The target is the Activator of Hsp90 ATPase homologue 1/2-like C-terminal domain-containing protein from Actinomycetes.

Target sequence: MAGQLRVHEDGRFAVRFERRLTHPAAKVWRALTETGLLREWFVDILDYDRSRLDFTPGAALRFAAEGMPDGEGTVVRCDPPRLLEYTWDGETLRWELHPDGAGCLLVFTNIVGDEDTAVAVKAGWAAGLDRLEDVLAADR

Starting nanobody, numbered sequentially: EVQLVESGGGLVQAGESLRLSCAASGSTDDIKYMGWYRQPPGKQREGVAAILYVGPRFYAESVKGRFAISKANAKNTVYLQMNSLRPEDTAVYYCKVYVNGVDYWGQGTQVTVSS

Predicted complex (target, then binder):
């Protein structure tokens, strides 16, 4: 449940989560990539009307929140419905979906610049992934 | 209900450092971010730095490279390390915590940087 911390190959810190989901990868992929669904579970302090979360390979991303400077990112890789990787400033988010019967295994890795940040995001992503599962259960 | 206790302000000379701290107590189970804002004399309150429950830390351009925000999760406490202080950093510094859709503000702590 809680994320696993390890030192990434470039000296940053990786926090890894695994969730066995009862939803097919294609359904989960929509929840990872469509702004209309992301606003229901992803980072809930983001302003989804001002943010730009278009996951075309090489596309520029914008992470906007009220009262703060915009975050920036780039889509590193998008291989639907299996792999989505993008940056958020100096951080990386990688989403993997591995088919598993009628459902899939979701592997999420957040690579961050320092250990304090890595410790801090464990609970936040665990709660975010719980919200993702709620969105998936409500979506037909 | 969230209560915030700020500390660490004071009077310093330009080039010196201060460390602000803000401890949150009460209904703090779902803090989404903690941050620092400041109100310089005669000016409106402006954002300084924030740390989110996920995602990168945010800094105002005027403080990048000089200020560092950090968090002690077990204590619900956020810190602002302010290095290389300048007279224009003089302000009342406010802690802000966002919990369950509501912003909570501290009472403020004065930072005065003399030339």

Every structure, gain, loss and tie described here is computed, not measured.

## Variant 1

Q: The binder's P56, in CDR2, packs against target W88, D89 and E91. What follows from P to F at position 56?

A: The modelled interface deteriorates sharply, and no reliable pose emerges. Phenylalanine may be too bulky here, and the loop may need proline's rigidity.

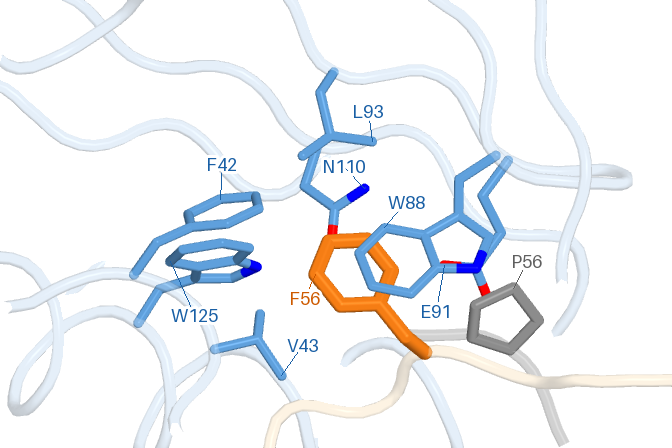
P to F at position 56 near target W88 and E91, with the old side chain gray, the new orange and target residues blue. Each close-up shows one of several predicted models, with close polar atoms joined by dashes; the description keeps to bonds found in a majority of the models.

## Variant 2

Q: Binder R57 forms a salt bridge with target D114 and a hydrogen bond with T117, while binder Y59 grazes target P69. How do R to M at position 57 and Y to V at position 59 fare?

A: The pair scores far below the starting design and cannot be placed confidently. Losing the positive charge is a plausible cause, though neither change is isolated.

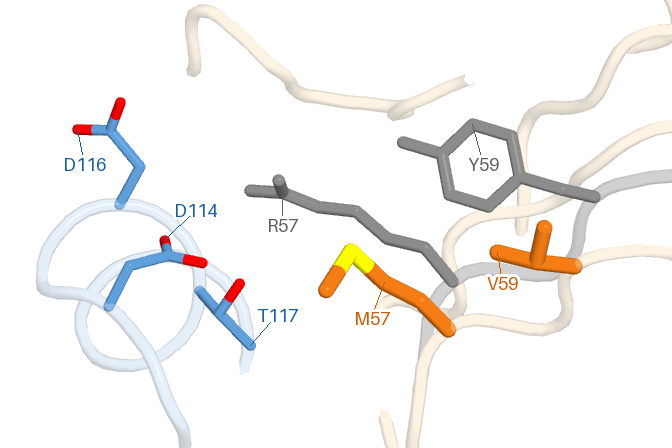
The changes at 57 and 59, with target D114, D116 and T117.

## Variant 3

Q: Binder Y53 packs on target V43 and G124 and hydrogen-bonds to D44 and R131. What about Y to G at position 53, P to S at position 56 and R to H at position 57?

A: This is expected to be a much weaker binder, with an uncertain pose. It gives up an aromatic ring, a backbone restraint and a dependable charge, any of which could matter.

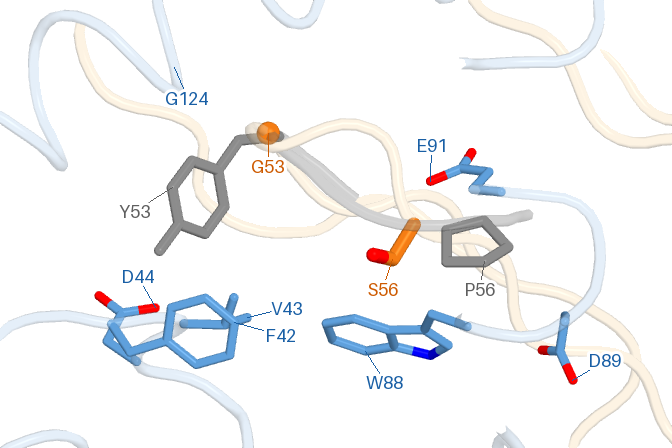
The changes at 53 and 56, with target V43, D44 and W88.

## Variant 4

Q: Binder Y33, in CDR1, rests on target I45, G55 skims W88, E91 and V121, and F58 packs on M68 and P69. What comes of Y to N at position 33, G to L at position 55 and F to S at position 58?

A: The combination is predicted to be strongly deleterious and yields no dependable pose. Leucine may crowd the space around glycine, while the other changes remove hydrophobic surface.

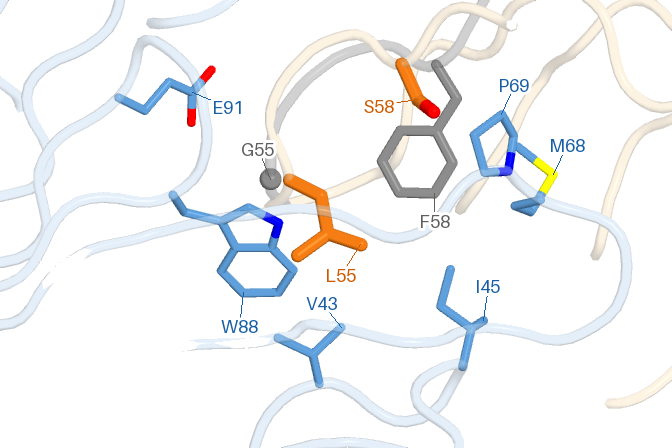
The changes at 55 and 58, with target M68, P69 and W88.

## Variant 5

Q: Binder positions 57 to 59 meet target D114, T117, M68 and P69. How do R to Y at position 57, F to Y at position 58 and Y to G at position 59 compare?

A: They score far below the start, without a trustworthy pose. The charge facing target D114 is again gone, although glycine could also loosen the binder's backbone.

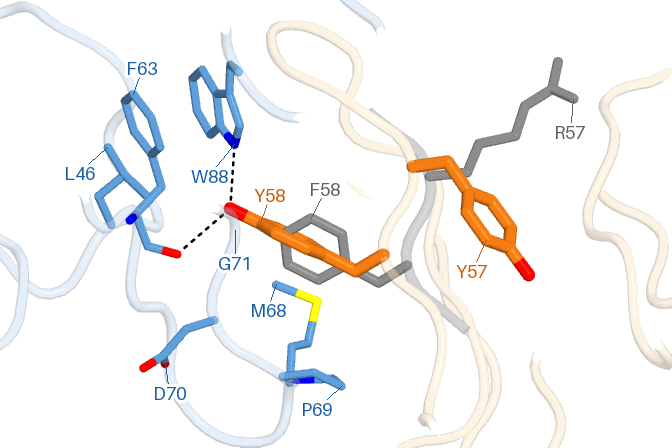
The changes at 57 and 58, with target M68, P69 and W88.

## Variant 6

Q: Binder Y53 hydrogen-bonds to target D44 and R131, and G55 lies near target W88. What is the effect of Y to Q at position 53 with G to L at position 55?

A: The variant is predicted to bind far more weakly, and its placement is unresolved. Either the lost ring or the added bulk could be responsible.

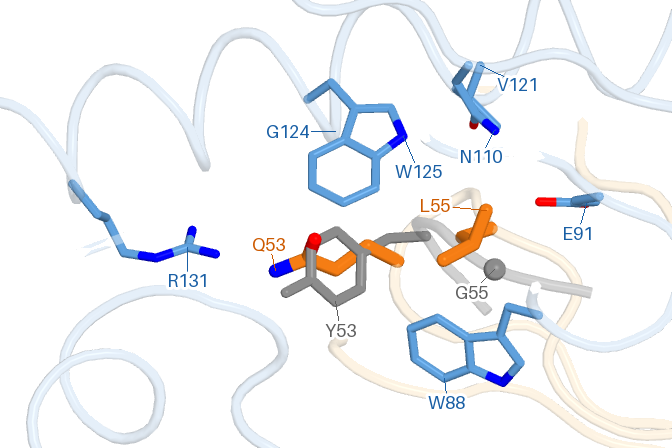
The changes at 53 and 55, with target W88, G124 and R131.

## Variant 7

Q: Binder K32 pairs with target D44 but lies near the like-charged R131. Binder V54 packs on target V43, V121, G124 and W125. What do K to N at position 32 and V to W at position 54 do?

A: The modelled interface deteriorates greatly, leaving no credible pose. Tryptophan's broad ring may not fit against the target helix, but asparagine's share is unknown.

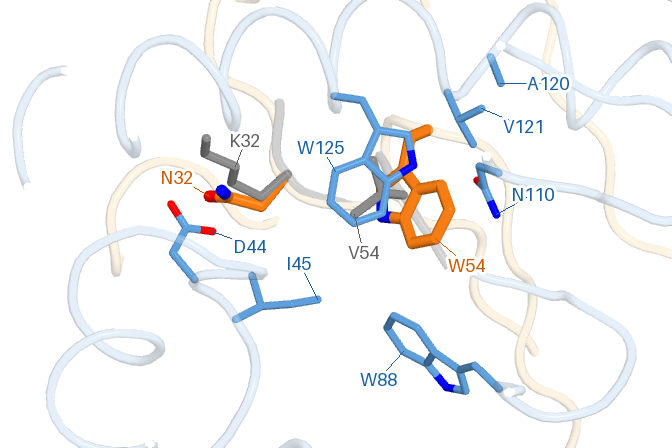
The changes at 32 and 54, laid onto the earlier pose, with target D44, V121 and W125.

## Variant 8

Q: Binder Y98, in CDR3, packs on target I45. What happens with Y to L at position 98?

A: The change is predicted to be neutral, and the starting design is retained. Leucine only brushes I45, suggesting that the ring's contact contributes little.

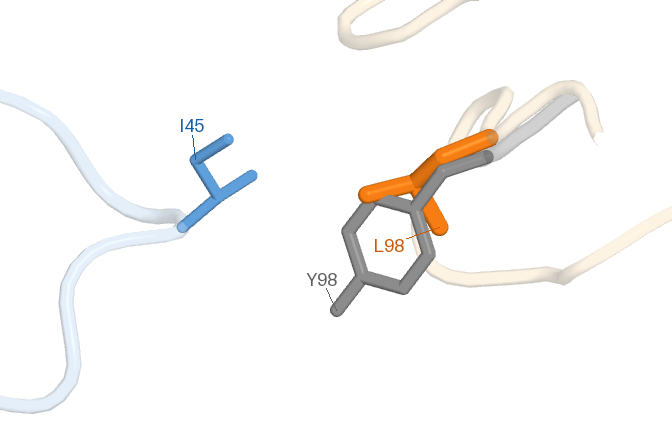
Y to L at position 98, with target I45.

## Variant 9

Q: Binder R57 engages target D114 and T117, and F58 covers target M68 and P69. How do R to K at position 57 and F to Q at position 58 fare?

A: The pair scores above the start and becomes the best design so far. K57 forms salt bridges with both target D114 and D116, while Q58 still packs on M68. The backbone of binder K71 gains a hydrogen bond to target D116, and binder Y33 loses its packing on I45. Better pairing with the acidic patch may explain the gain, though the changes are not separated.

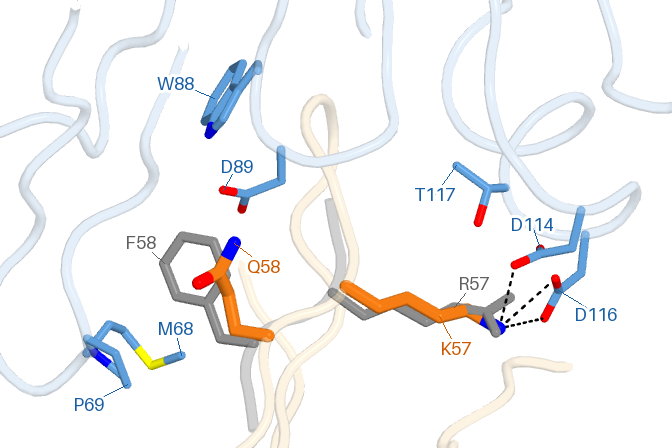
The changes at 57 and 58, with target M68, D114 and D116.

## Variant 10

Q: Binder L52 touches target I45, while Y53 packs on V43, I45 and G124 and hydrogen-bonds to D44 and R131. What about L to F at position 52 with Y to L at position 53?

A: This is expected to be a weaker binder than variant 9, which stays. F52 keeps the I45 contact, L53 packs on target A120 and G124, and binder Q58 gains a hydrogen bond to target D89. That probably fails to repay tyrosine's lost hydrogen bonds.

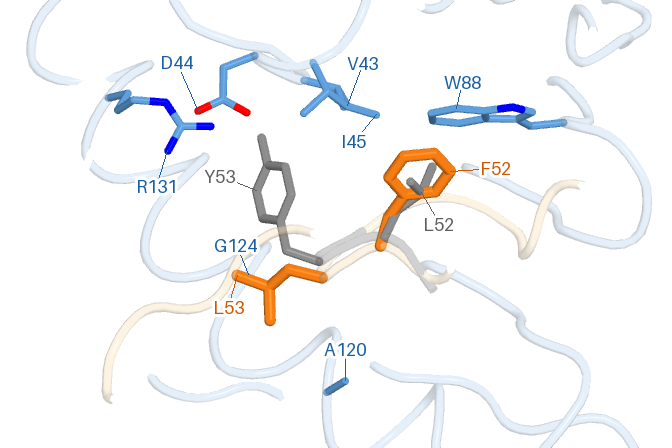
The changes at 52 and 53, with target D44, I45 and G124.

## Variant 11

Q: Binder V54 sits among target V43, V121, G124 and W125. What follows from V to R at position 54?

A: The modelled interface improves, and the change is kept. Arginine hydrogen-bonds to the backbone of target W41, F42 and G124, forms a salt bridge with D44, and packs along G124, W125 and G128. Binder L52 gains target W88, while Y53 trades V43 and its D44 backbone bond for A120. A slender, flexible chain apparently reaches backbone oxygens that valine cannot use.

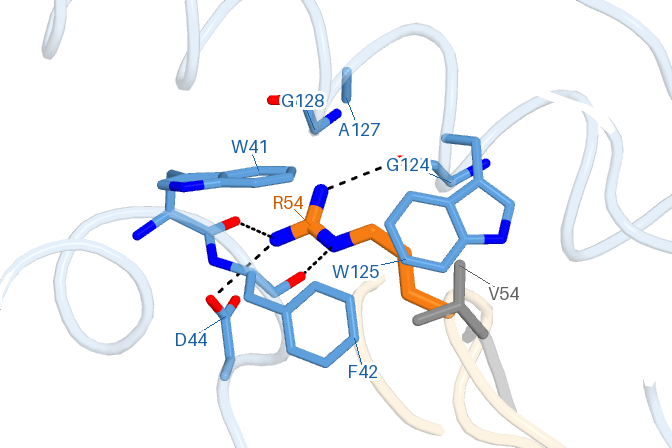
V to R at position 54, with target W41, F42, D44 and G124.

## Variant 12

Q: Binder K32 packs on target D44 and forms a salt bridge with it. What is the effect of K to Q at position 32?

A: The variant is predicted to bind more tightly than variant 11 and replaces it. Glutamine keeps the packing without the salt bridge, and binder R54 now lies near target R131. The contacts do not explain the gain, though with R54 present a second positive charge may have been redundant.

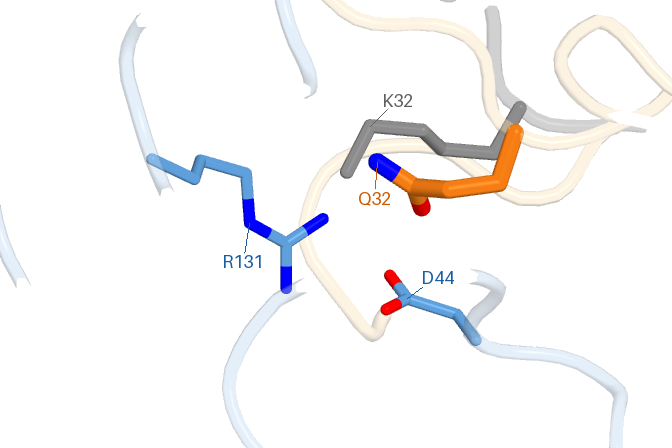
K to Q at position 32, with target D44 and R131.

## Variant 13

Q: Binder Y33 again packs on target I45, while T28 and G101 make no lasting contact. What comes of T to D at position 28, Y to L at position 33 and G to K at position 101?

A: Together they are predicted to be beneficial, and all are carried forward. D28 makes no steady contact and L33 only grazes I45. K101 forms a salt bridge with target D44, despite the nearby R131, as binder R54 loses its own. Binder Q32 gains a hydrogen bond to the D44 backbone. This rearrangement may help, but no single change can be credited.

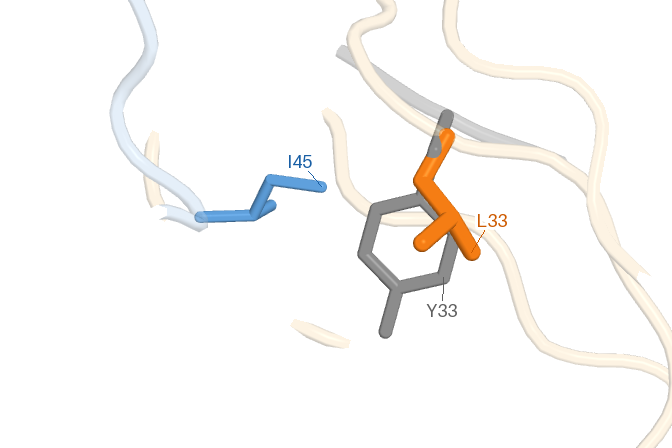
Y to L at position 33, with target I45.

## Variant 14

Q: Binder P56 still packs on target W88, D89 and E91. How does P to M at position 56 fare?

A: It scores far below the best design so far. Methionine reaches target W88, L93 and W125, but the pose shifts. Binder L33 and Y37 gain contacts around target G67 and M68, while binder D30 loses A127 and R131, and Q32 loses its backbone bond. Proline probably holds the loop in register.

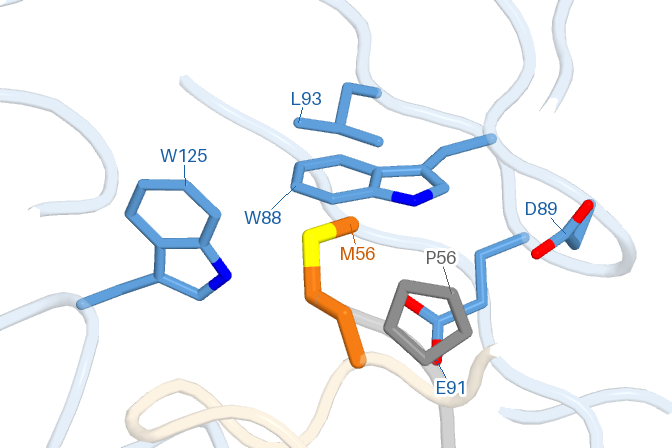
P to M at position 56, with target W88, L93 and W125.

## Variant 15

Q: Binder L33 lightly touches target I45, and R54 bonds to the backbone of target W41, F42 and G124. What about L to R at position 33 with R to W at position 54?

A: The pair is predicted to bind far more weakly than variant 13, with no convincing pose. Tryptophan cannot reproduce arginine's hydrogen bonding, though a charge beside hydrophobic I45 may also hurt.

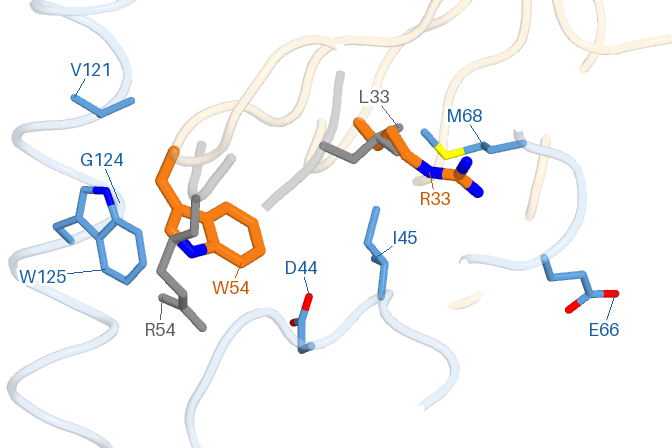
The changes at 33 and 54, with target I45, G124 and W125.

## Variant 16

Q: Binder G55 lies lightly against target W88, E91, T117, V121 and W125. What happens with G to F at position 55?

A: The modelled interface deteriorates badly, so variant 13 stands. Phenylalanine packs on target I45, L46, A65 and W88. Binder L52 exchanges W88 for M68, Y53 gains G124, and P56 loses D89. As leucine also appears only in poor variants, a bulky side chain here probably disturbs the loop's seating.

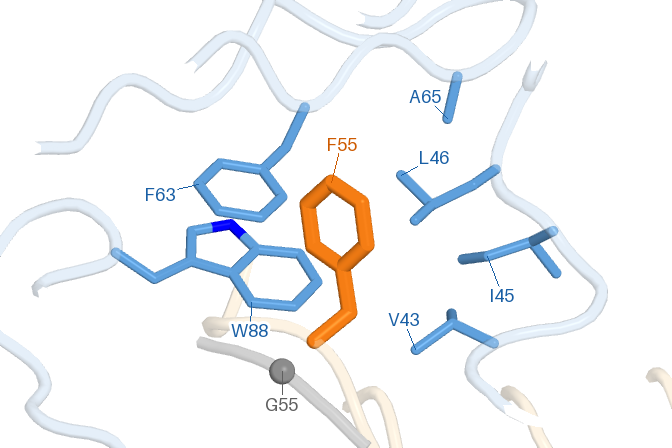
G to F at position 55, with target I45, L46, A65 and W88.

## The resulting design

Variant 13 is the best overall. It has a confidently modelled interface and is expected to be a much stronger binder than the start.

Final sequence: EVQLVESGGGLVQAGESLRLSCAASGSDDDIQLMGWYRQPPGKQREGVAAILYRGPKQYAESVKGRFAISKANAKNTVYLQMNSLRPEDTAVYYCKVYVNKVDYWGQGTQVTVSS

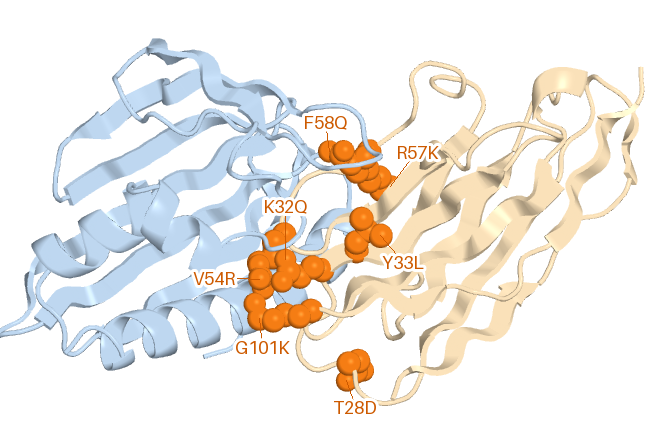
The final complex, with the target pale blue, the binder pale orange and the changed side chains as orange spheres.

The predictions favor an interface carried by CDR2. They call for arginine at binder position 54 to reach the target backbone, followed by G55 and P56 beside target W88. Position 57 appears to need a positive charge for target D114 and D116, with lysine there and glutamine at 58 the preferred pair. L52 and Y53 are worth retaining.

Around target D44, the favored arrangement is neutral, polar Q32 with positive K101, while binder D30 pairs with target R131. Leucine seems tolerated at 33 and 98, near target I45. The predictions argue against replacing P56 or adding bulk at 55, even when new hydrophobic contacts form. Tryptophan at 54 and loss of charge at 57 also look unfavorable, though both appear only alongside other changes.